# Tuning a nanobody against algal prefoldin

The target is a prefoldin sequence, possibly a single domain, from green algae of the family Scenedesmaceae. The site is mostly helical and includes the chain's C-terminal tail.

Target sequence: MPEEKRQQEDLQPFIELQEKLAMNISFQQAVQQQLQRSMISTKRSELTLQELSSMSNSVPMYKQVGKAYFMAPMQQVVDELKDDISGSQDEAKKLVQQREHADKAIRATEAEIQELMKAHPEAVKQLAAMGS

Starting nanobody: QVQLVESGGGLVQAGGSLRLSCAASGLTFSSANLGWFRQAPGKEREFVAAINTGGGTKYADSVKGRFTISRDNSKNTQYLQMNSLKPEDTAVYYCAARARPGPTTRLPVIYWGQGTQVTVSS

Here is the predicted structure of the unmutated complex.
Amino acid sequence: MPEEKRQQEDLQPFIELQEKLAMNISFQQAVQQQLQRSMISTKRSELTLQELSSMSNSVPMYKQVGKAYFMAPMQQVVDELKDDISGSQDEAKKLVQQREHADKAIRATEAEIQELMKAHPEAVKQLAAMGS
Amino acid sequence: QVQLVESGGGLVQAGGSLRLSCAASGLTFSSANLGWFRQAPGKEREFVAAINTGGGTKYADSVKGRFTISRDNSKNTQYLQMNSLKPEDTAVYYCAARARPGPTTRLPVIYWGQGTQVTVSS
Repeated sequence: MPEEKRQQEDLQPFIELQEKLAMNISFQQAVQQQLQRSMISTKRSELTLQELSSMSNSVPMYKQVGKAYFMAPMQQVVDELKDDISGSQDEAKKLVQQREHADKAIRATEAEIQELMKAHPEAVKQLAAMGS
Repeated sequence: QVQLVESGGGLVQAGGSLRLSCAASGLTFSSANLGWFRQAPGKEREFVAAINTGGGTKYADSVKGRFTISRDNSKNTQYLQMNSLKPEDTAVYYCAARARPGPTTRLPVIYWGQGTQVTVSS
């Protein structure tokens, strides 16, 4: 019982840190994918807004009908796009903060692995067998 | 999320053969160095075999000539062919993959499977 625990512990701390590192990387990748989707959505909304502005300058309005109905629907779409862009930009700011937090966690875990490597040269030799 | 799953372990008589497989999801094996480790009861986990991205192989002295590591990148799978098995080969066998550092990491990441039991009876 004690001998089995001791022998497992020679590589076990490395395995645990590697699992922690993999988990932090997976989380960062998920945040990065969410950030990319948010940036694409924002860009699509910006291009749509730019296109609508161009179209509204080339579309005549009938002021004597007293009906700004066509302008009101387009203006409502424009306002919603602006709100979407603002919301997406706020979300992107939160995602950038989460990405930075994940990066710090990755760096901290890498530092722990490097310190463990200094303390355990026998384990380093075995892991090096998979190439360097 | 990276996952490595071993299969092919079991009970075999001395002199027999087994073929272990390890399939991955979330990691492309063609760009990783691959390997097998094993841990017998009461012993440290030890290196068994490795194969690099170029197909170069390395084996522990205790298994040279009896074990062969290979990879099939089209199936995202690696194999360990174990021949002339001895009771001393009894252990839990672990699949391992050493990925290259990504854009956000400075150290290579080593992924481990959960292991598969190989028992060699006399």

At the outset, the binder's CDR3 loop lies across target Q18 to Q28 and R107 to Q114, while binder N33, F37, A96 and R98 gather around target M130 in the tail. All structures and binding effects here are computed predictions, not measurements. Each candidate makes one or more swaps in the template, the best design so far.

## T104→Y

In CDR3, T104 touches and hydrogen-bonds to target Q28, and its backbone bonds to target R107. Would T104→Y count as an affinity-maturing swap? Yes, predicted affinity improves, and this candidate becomes the template.

Tyrosine keeps the backbone bond and lies against target I25, Q28 and Q29. Binder T105 gains a hydrogen bond to target E110 as binder L107 loses its own. The ring's broader cover of the helix probably outweighs the lost bond to Q28.

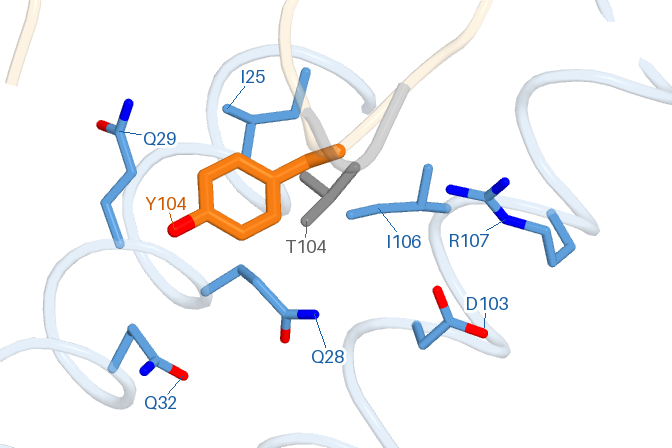
T104→Y beside target I25, Q28, Q29 and R107, with the old side chain gray, the new one orange and target residues blue. The close-ups each come from a single predicted structure, whose polar contacts are dashed; some don't hold up in repeat predictions, and the text doesn't count them.

## K58→N and I110→F

K58 in CDR2 rests against target A129. I110 in CDR3 touches target Q18 and L127, with a backbone hydrogen bond to Q18. How would a binder carrying both swaps fare against the template? Better, by prediction, and both carry forward.

N58 hydrogen-bonds to the backbone of A129. F110 loses the bond to Q18 but touches Q18, L127 and now target M130. Either gain could help, and this candidate cannot separate them.

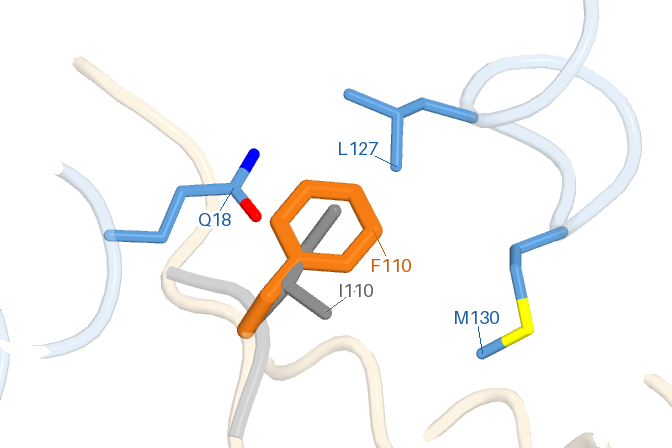
I110→F beside target Q18, L127 and M130.

## G35→P and A96→R

G35 in CDR1 grazes target M130, and A96 in CDR3 sits against it. What happens to affinity with G35→P and A96→R? Predicted affinity falls sharply, and the template stays.

No reliable bound arrangement emerges. Arginine may crowd the methionine, or proline may distort the supporting strand.

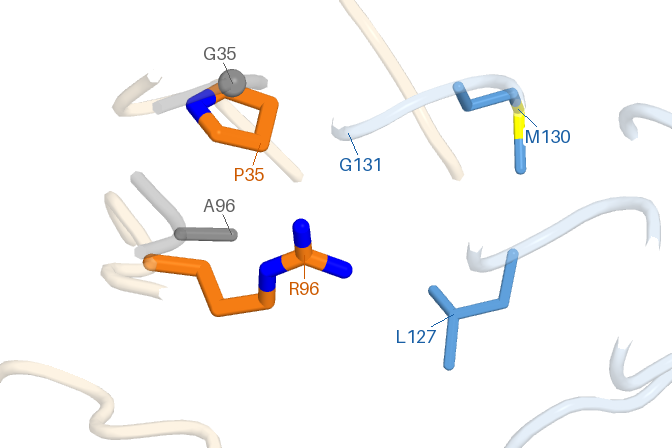
G35→P and A96→R near target L127, M130 and G131.

## V109→P

V109 in CDR3 lies against target A22 and I25. Is the binder weaker or stronger with V109→P? It is predicted to be much weaker, so the swap is dropped.

The binder cannot be placed with confidence. Proline removes a backbone NH and restricts the chain's angles, which may spoil the loop's shape.

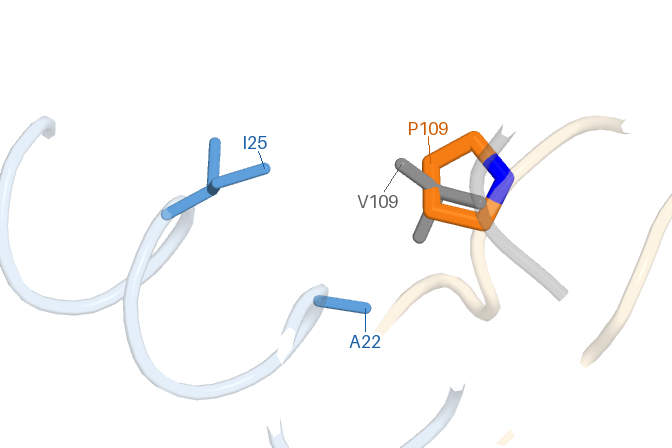
V109→P beside target A22 and I25.

## L34→P and F110→N

L34 in CDR1 only brushes target M130, while binder F110 touches Q18, L127 and M130. Would L34→P with F110→N mature affinity? No, the pair severely erodes predicted affinity and is set aside.

The modelled complex is too uncertain to read. Proline could disturb the fold, and asparagine gives up a broad nonpolar surface, so either may be responsible.

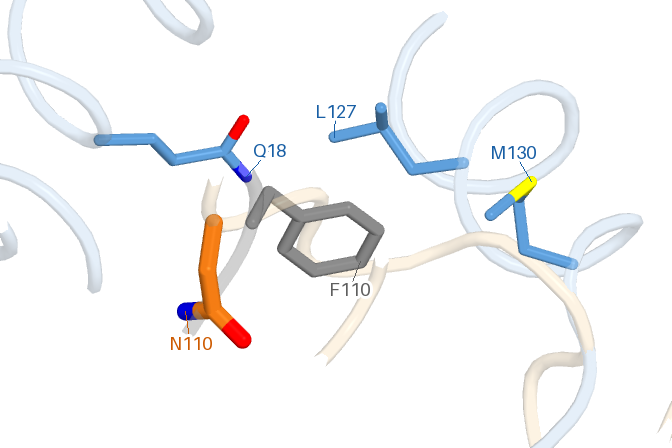
F110→N near target Q18, L127 and M130, with the candidate laid onto the earlier pose.

## Y104→L and T105→V

Binder Y104 covers target I25, Q28 and Q29, while its neighbor T105 touches I25 and hydrogen-bonds to target E110. With both swaps, how would the binder compare? It is expected to do worse, leaving the template unchanged.

L104 keeps only the backbone bond to target R107. V105 still touches I25 but has no hydroxyl for E110. These losses together seem to outweigh contacts gained elsewhere in CDR3.

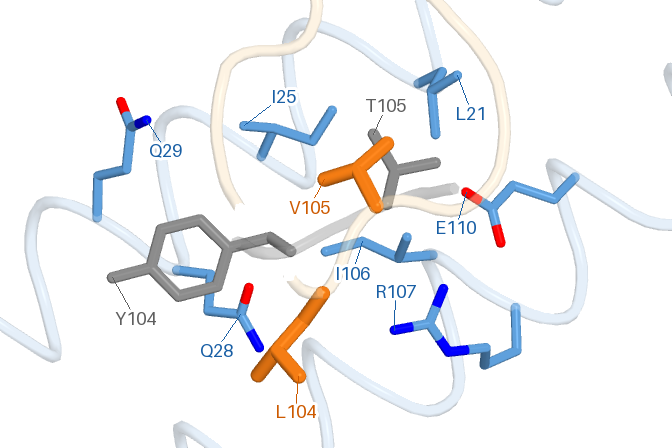
Y104→L and T105→V among target I25, Q28, Q29, R107 and E110.

## R98→W

R98 in CDR3 lies against target M130 and G131 and hydrogen-bonds to the G131 backbone. What does R98→W do to affinity? Computed affinity drops steeply, so arginine stays.

The binder shifts, and tryptophan meets target I113 and M117. Binder N33, F47 and N58 lose their hydrogen bonds to the target's C-terminal stretch, suggesting that the bulky ring disrupts that whole grip.

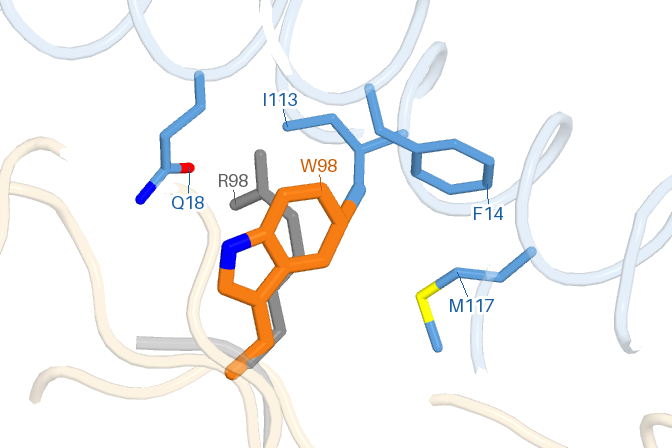
R98→W near target F14, Q18, I113 and M117, with the old binder laid onto the new pose.

## L107→D

L107 in CDR3 nestles against target E110 and I113. Does L107→D make binding weaker or stronger? Weaker, in the prediction, and leucine is retained.

The binder sits differently, and aspartate finds no lasting contact. A carboxylate probably suits neither nonpolar I113 nor negatively charged E110.

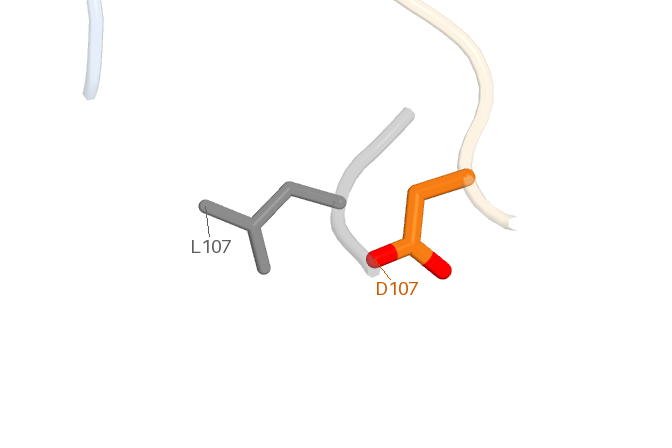
L107→D with the old binder laid onto the new pose and no target residue near enough to draw.

## V109→T

Binder V109 meets target A22 and I25 with a small, branched side chain. Would V109→T be a maturing swap? No, predicted affinity stays about flat, and the template keeps valine.

Threonine only skims target Q18, A22 and I25. Its valine-like shape may preserve the loop, which seems to matter more here than close contact.

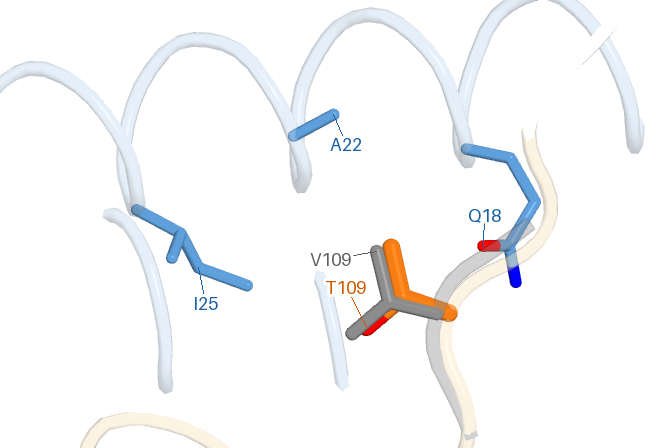
V109→T beside target Q18, A22 and I25.

## N33→M

N33 in CDR1 hydrogen-bonds to the backbone of target M130. Were the binder to carry N33→M, how would it fare? Far worse than the template, by computation, so the swap is discarded.

No trustworthy placement is found. Methionine is longer and cannot donate that hydrogen bond, which plausibly unsettles the target's tail.

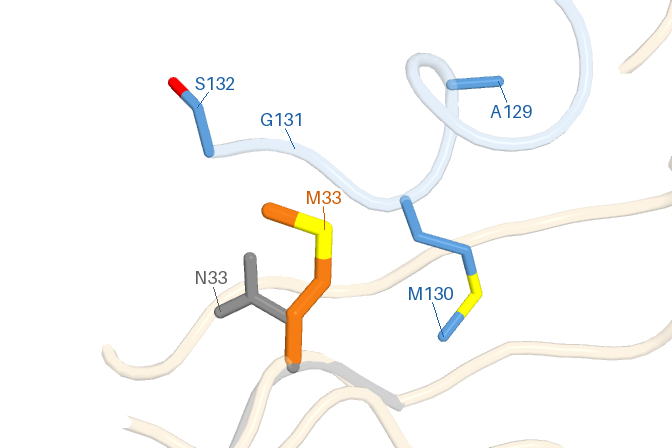
N33→M near target A129 to S132, with the candidate laid onto the earlier pose.

## R98→A

Binder R98 holds target M130 and G131 through its long side chain. What happens to affinity with R98→A? It is predicted to plunge, and the template stands.

Alanine hardly reaches M130. Binder N58 loses its bond to target A129, and binder Y104 slips off I25 and Q28. Since small and large replacements both fare badly, arginine's combination of reach and hydrogen bonding is probably what counts.

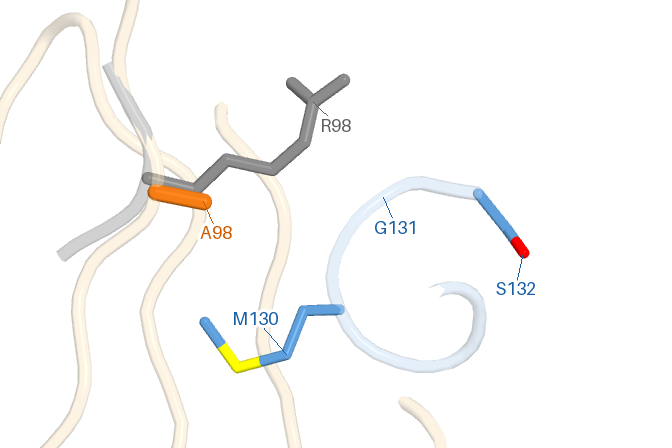
R98→A beside target M130, G131 and S132.

## G35→N

Binder G35 makes only glancing contact with target M130. Is the candidate with G35→N weaker or stronger? Modelled binding is weaker, so glycine remains.

Asparagine adds no firm contact. Binder N33 moves its hydrogen bond from target M130 to G131, and framework F47 loses its bond to target Q126 and contact with A129. The added bulk may nudge the tail out of place.

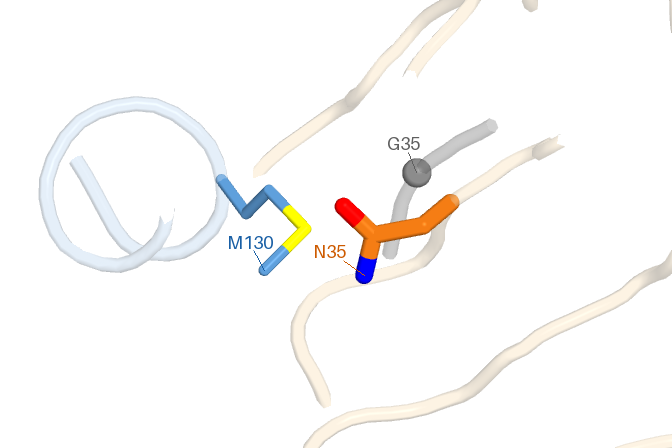
G35→N beside target M130.

## R106→K

R106 in CDR3 hydrogen-bonds through its backbone to target E110. Would R106→K mature affinity? Yes, predicted affinity rises, and this candidate is the new template.

Lysine keeps the same bond, while binder F110 loses touch with target M130. The contacts do not explain the gain.

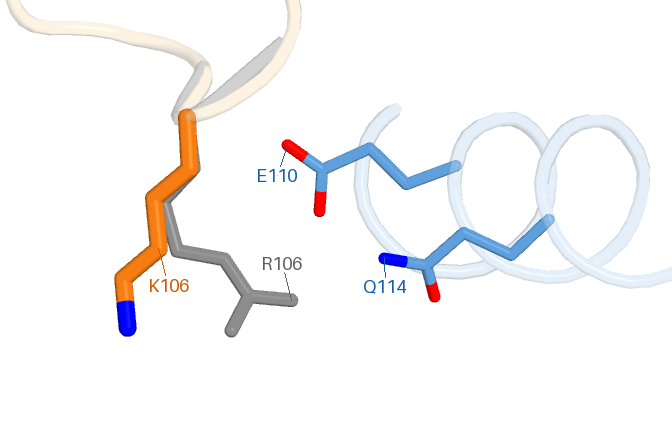
R106→K beside target E110 and Q114.

## N58→I

Binder N58 hydrogen-bonds to the backbone of target A129. How would N58→I fare against the template? It is predicted to be worse and is not kept.

Isoleucine merely grazes A129, and binder R98 and W112 lose hydrogen bonds to target G131 and Q18. Despite gains at binder N33 and F110, losing the amide's bond appears costly.

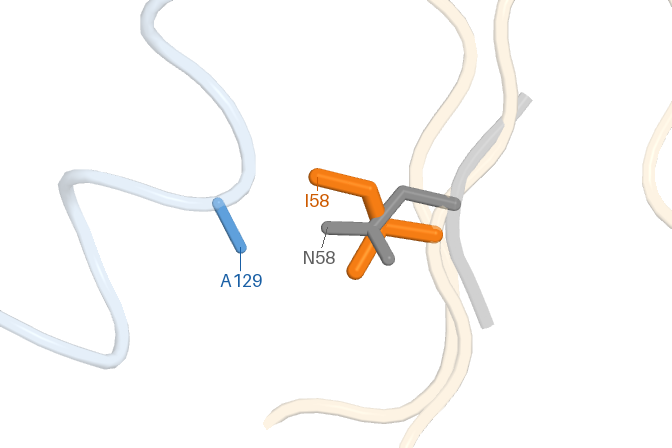
N58→I beside target A129.

## L107→V

Binder L107 leans on target E110 and I113. What becomes of affinity with L107→V? Computed affinity falls, so leucine stays.

Valine touches target I113 and Q114, while binder Y104 loses its hold on I25, Q28 and Q29. The shorter side chain may reseat the loop at tyrosine's expense.

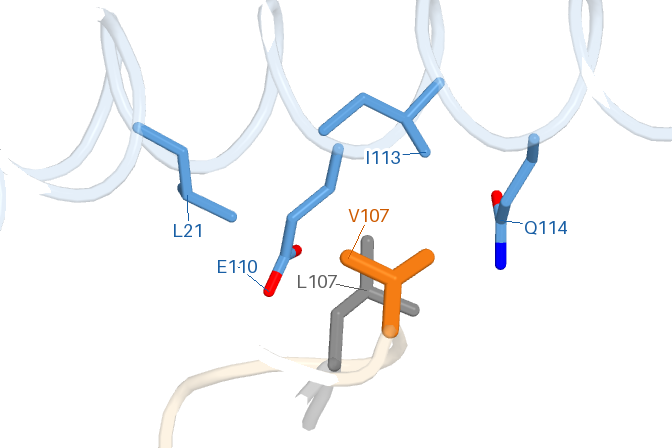
L107→V among target L21, E110, I113 and Q114.

## F110→V

Binder F110 now contacts target Q18 and L127. Is binding weaker or stronger with F110→V? It is expected to be weaker, and phenylalanine is retained.

Valine touches Q18 and restores the backbone bond to it, but misses L127. Reaching that leucine seems to be worth more than the bond.

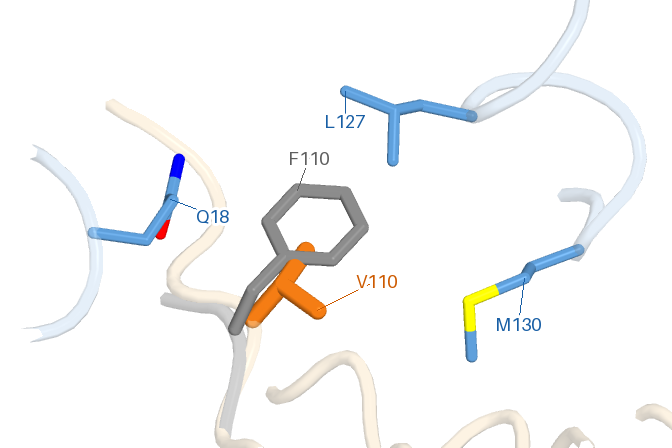
F110→V beside target Q18, L127 and M130.

## N58→K

This swap returns binder N58, bonded to the backbone of target A129, to the starting lysine. Would N58→K be affinity-maturing? No, it erodes predicted affinity, and the template is unchanged.

Lysine only brushes target A128 and A129. This lone reversal shows that asparagine helps in its own right, probably through its hydrogen bond.

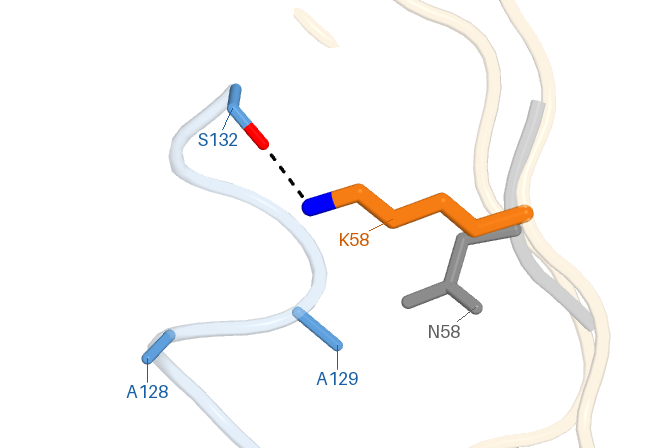
N58→K beside target A128, A129 and S132.

## The resulting design

The best design carries T104→Y, K58→N, I110→F and R106→K. It is predicted to bind far better than the starting nanobody, with moderate confidence in the modelled interface.

Final sequence: QVQLVESGGGLVQAGGSLRLSCAASGLTFSSANLGWFRQAPGKEREFVAAINTGGGTNYADSVKGRFTISRDNSKNTQYLQMNSLKPEDTAVYYCAARARPGPYTKLPVFYWGQGTQVTVSS

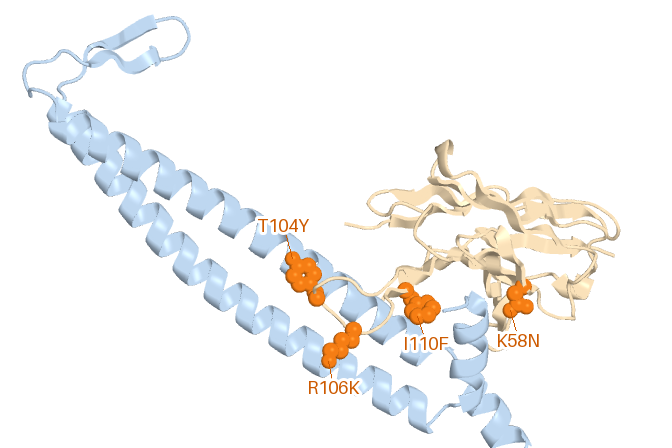
The whole final complex, with the target pale blue, the binder pale orange and side chains that differ from the start as orange spheres.

## What this target wants

At the target's tail, the predictions favor binder side chains that hydrogen-bond to backbone: N58 to A129, N33 to M130 and R98 to G131. They also favor glycine at binder position 35. Binder F37, A50 and A96 surround M130, though none is tested alone.

Along the helices, they favor side chains with reach: binder Y104 across target I25, Q28 and Q29, L107 against I113, and a large nonpolar residue such as F110 against Q18 and L127. Lysine is preferred to arginine at binder position 106, while 109 accepts valine or threonine.

The predictions argue against removing the hydrogen-bond donors at the tail, shortening binder residues 107 or 110, placing a negative charge at 107, or putting proline at 109. Prolines at 34 and 35 are also suspect, though each appears only alongside another swap.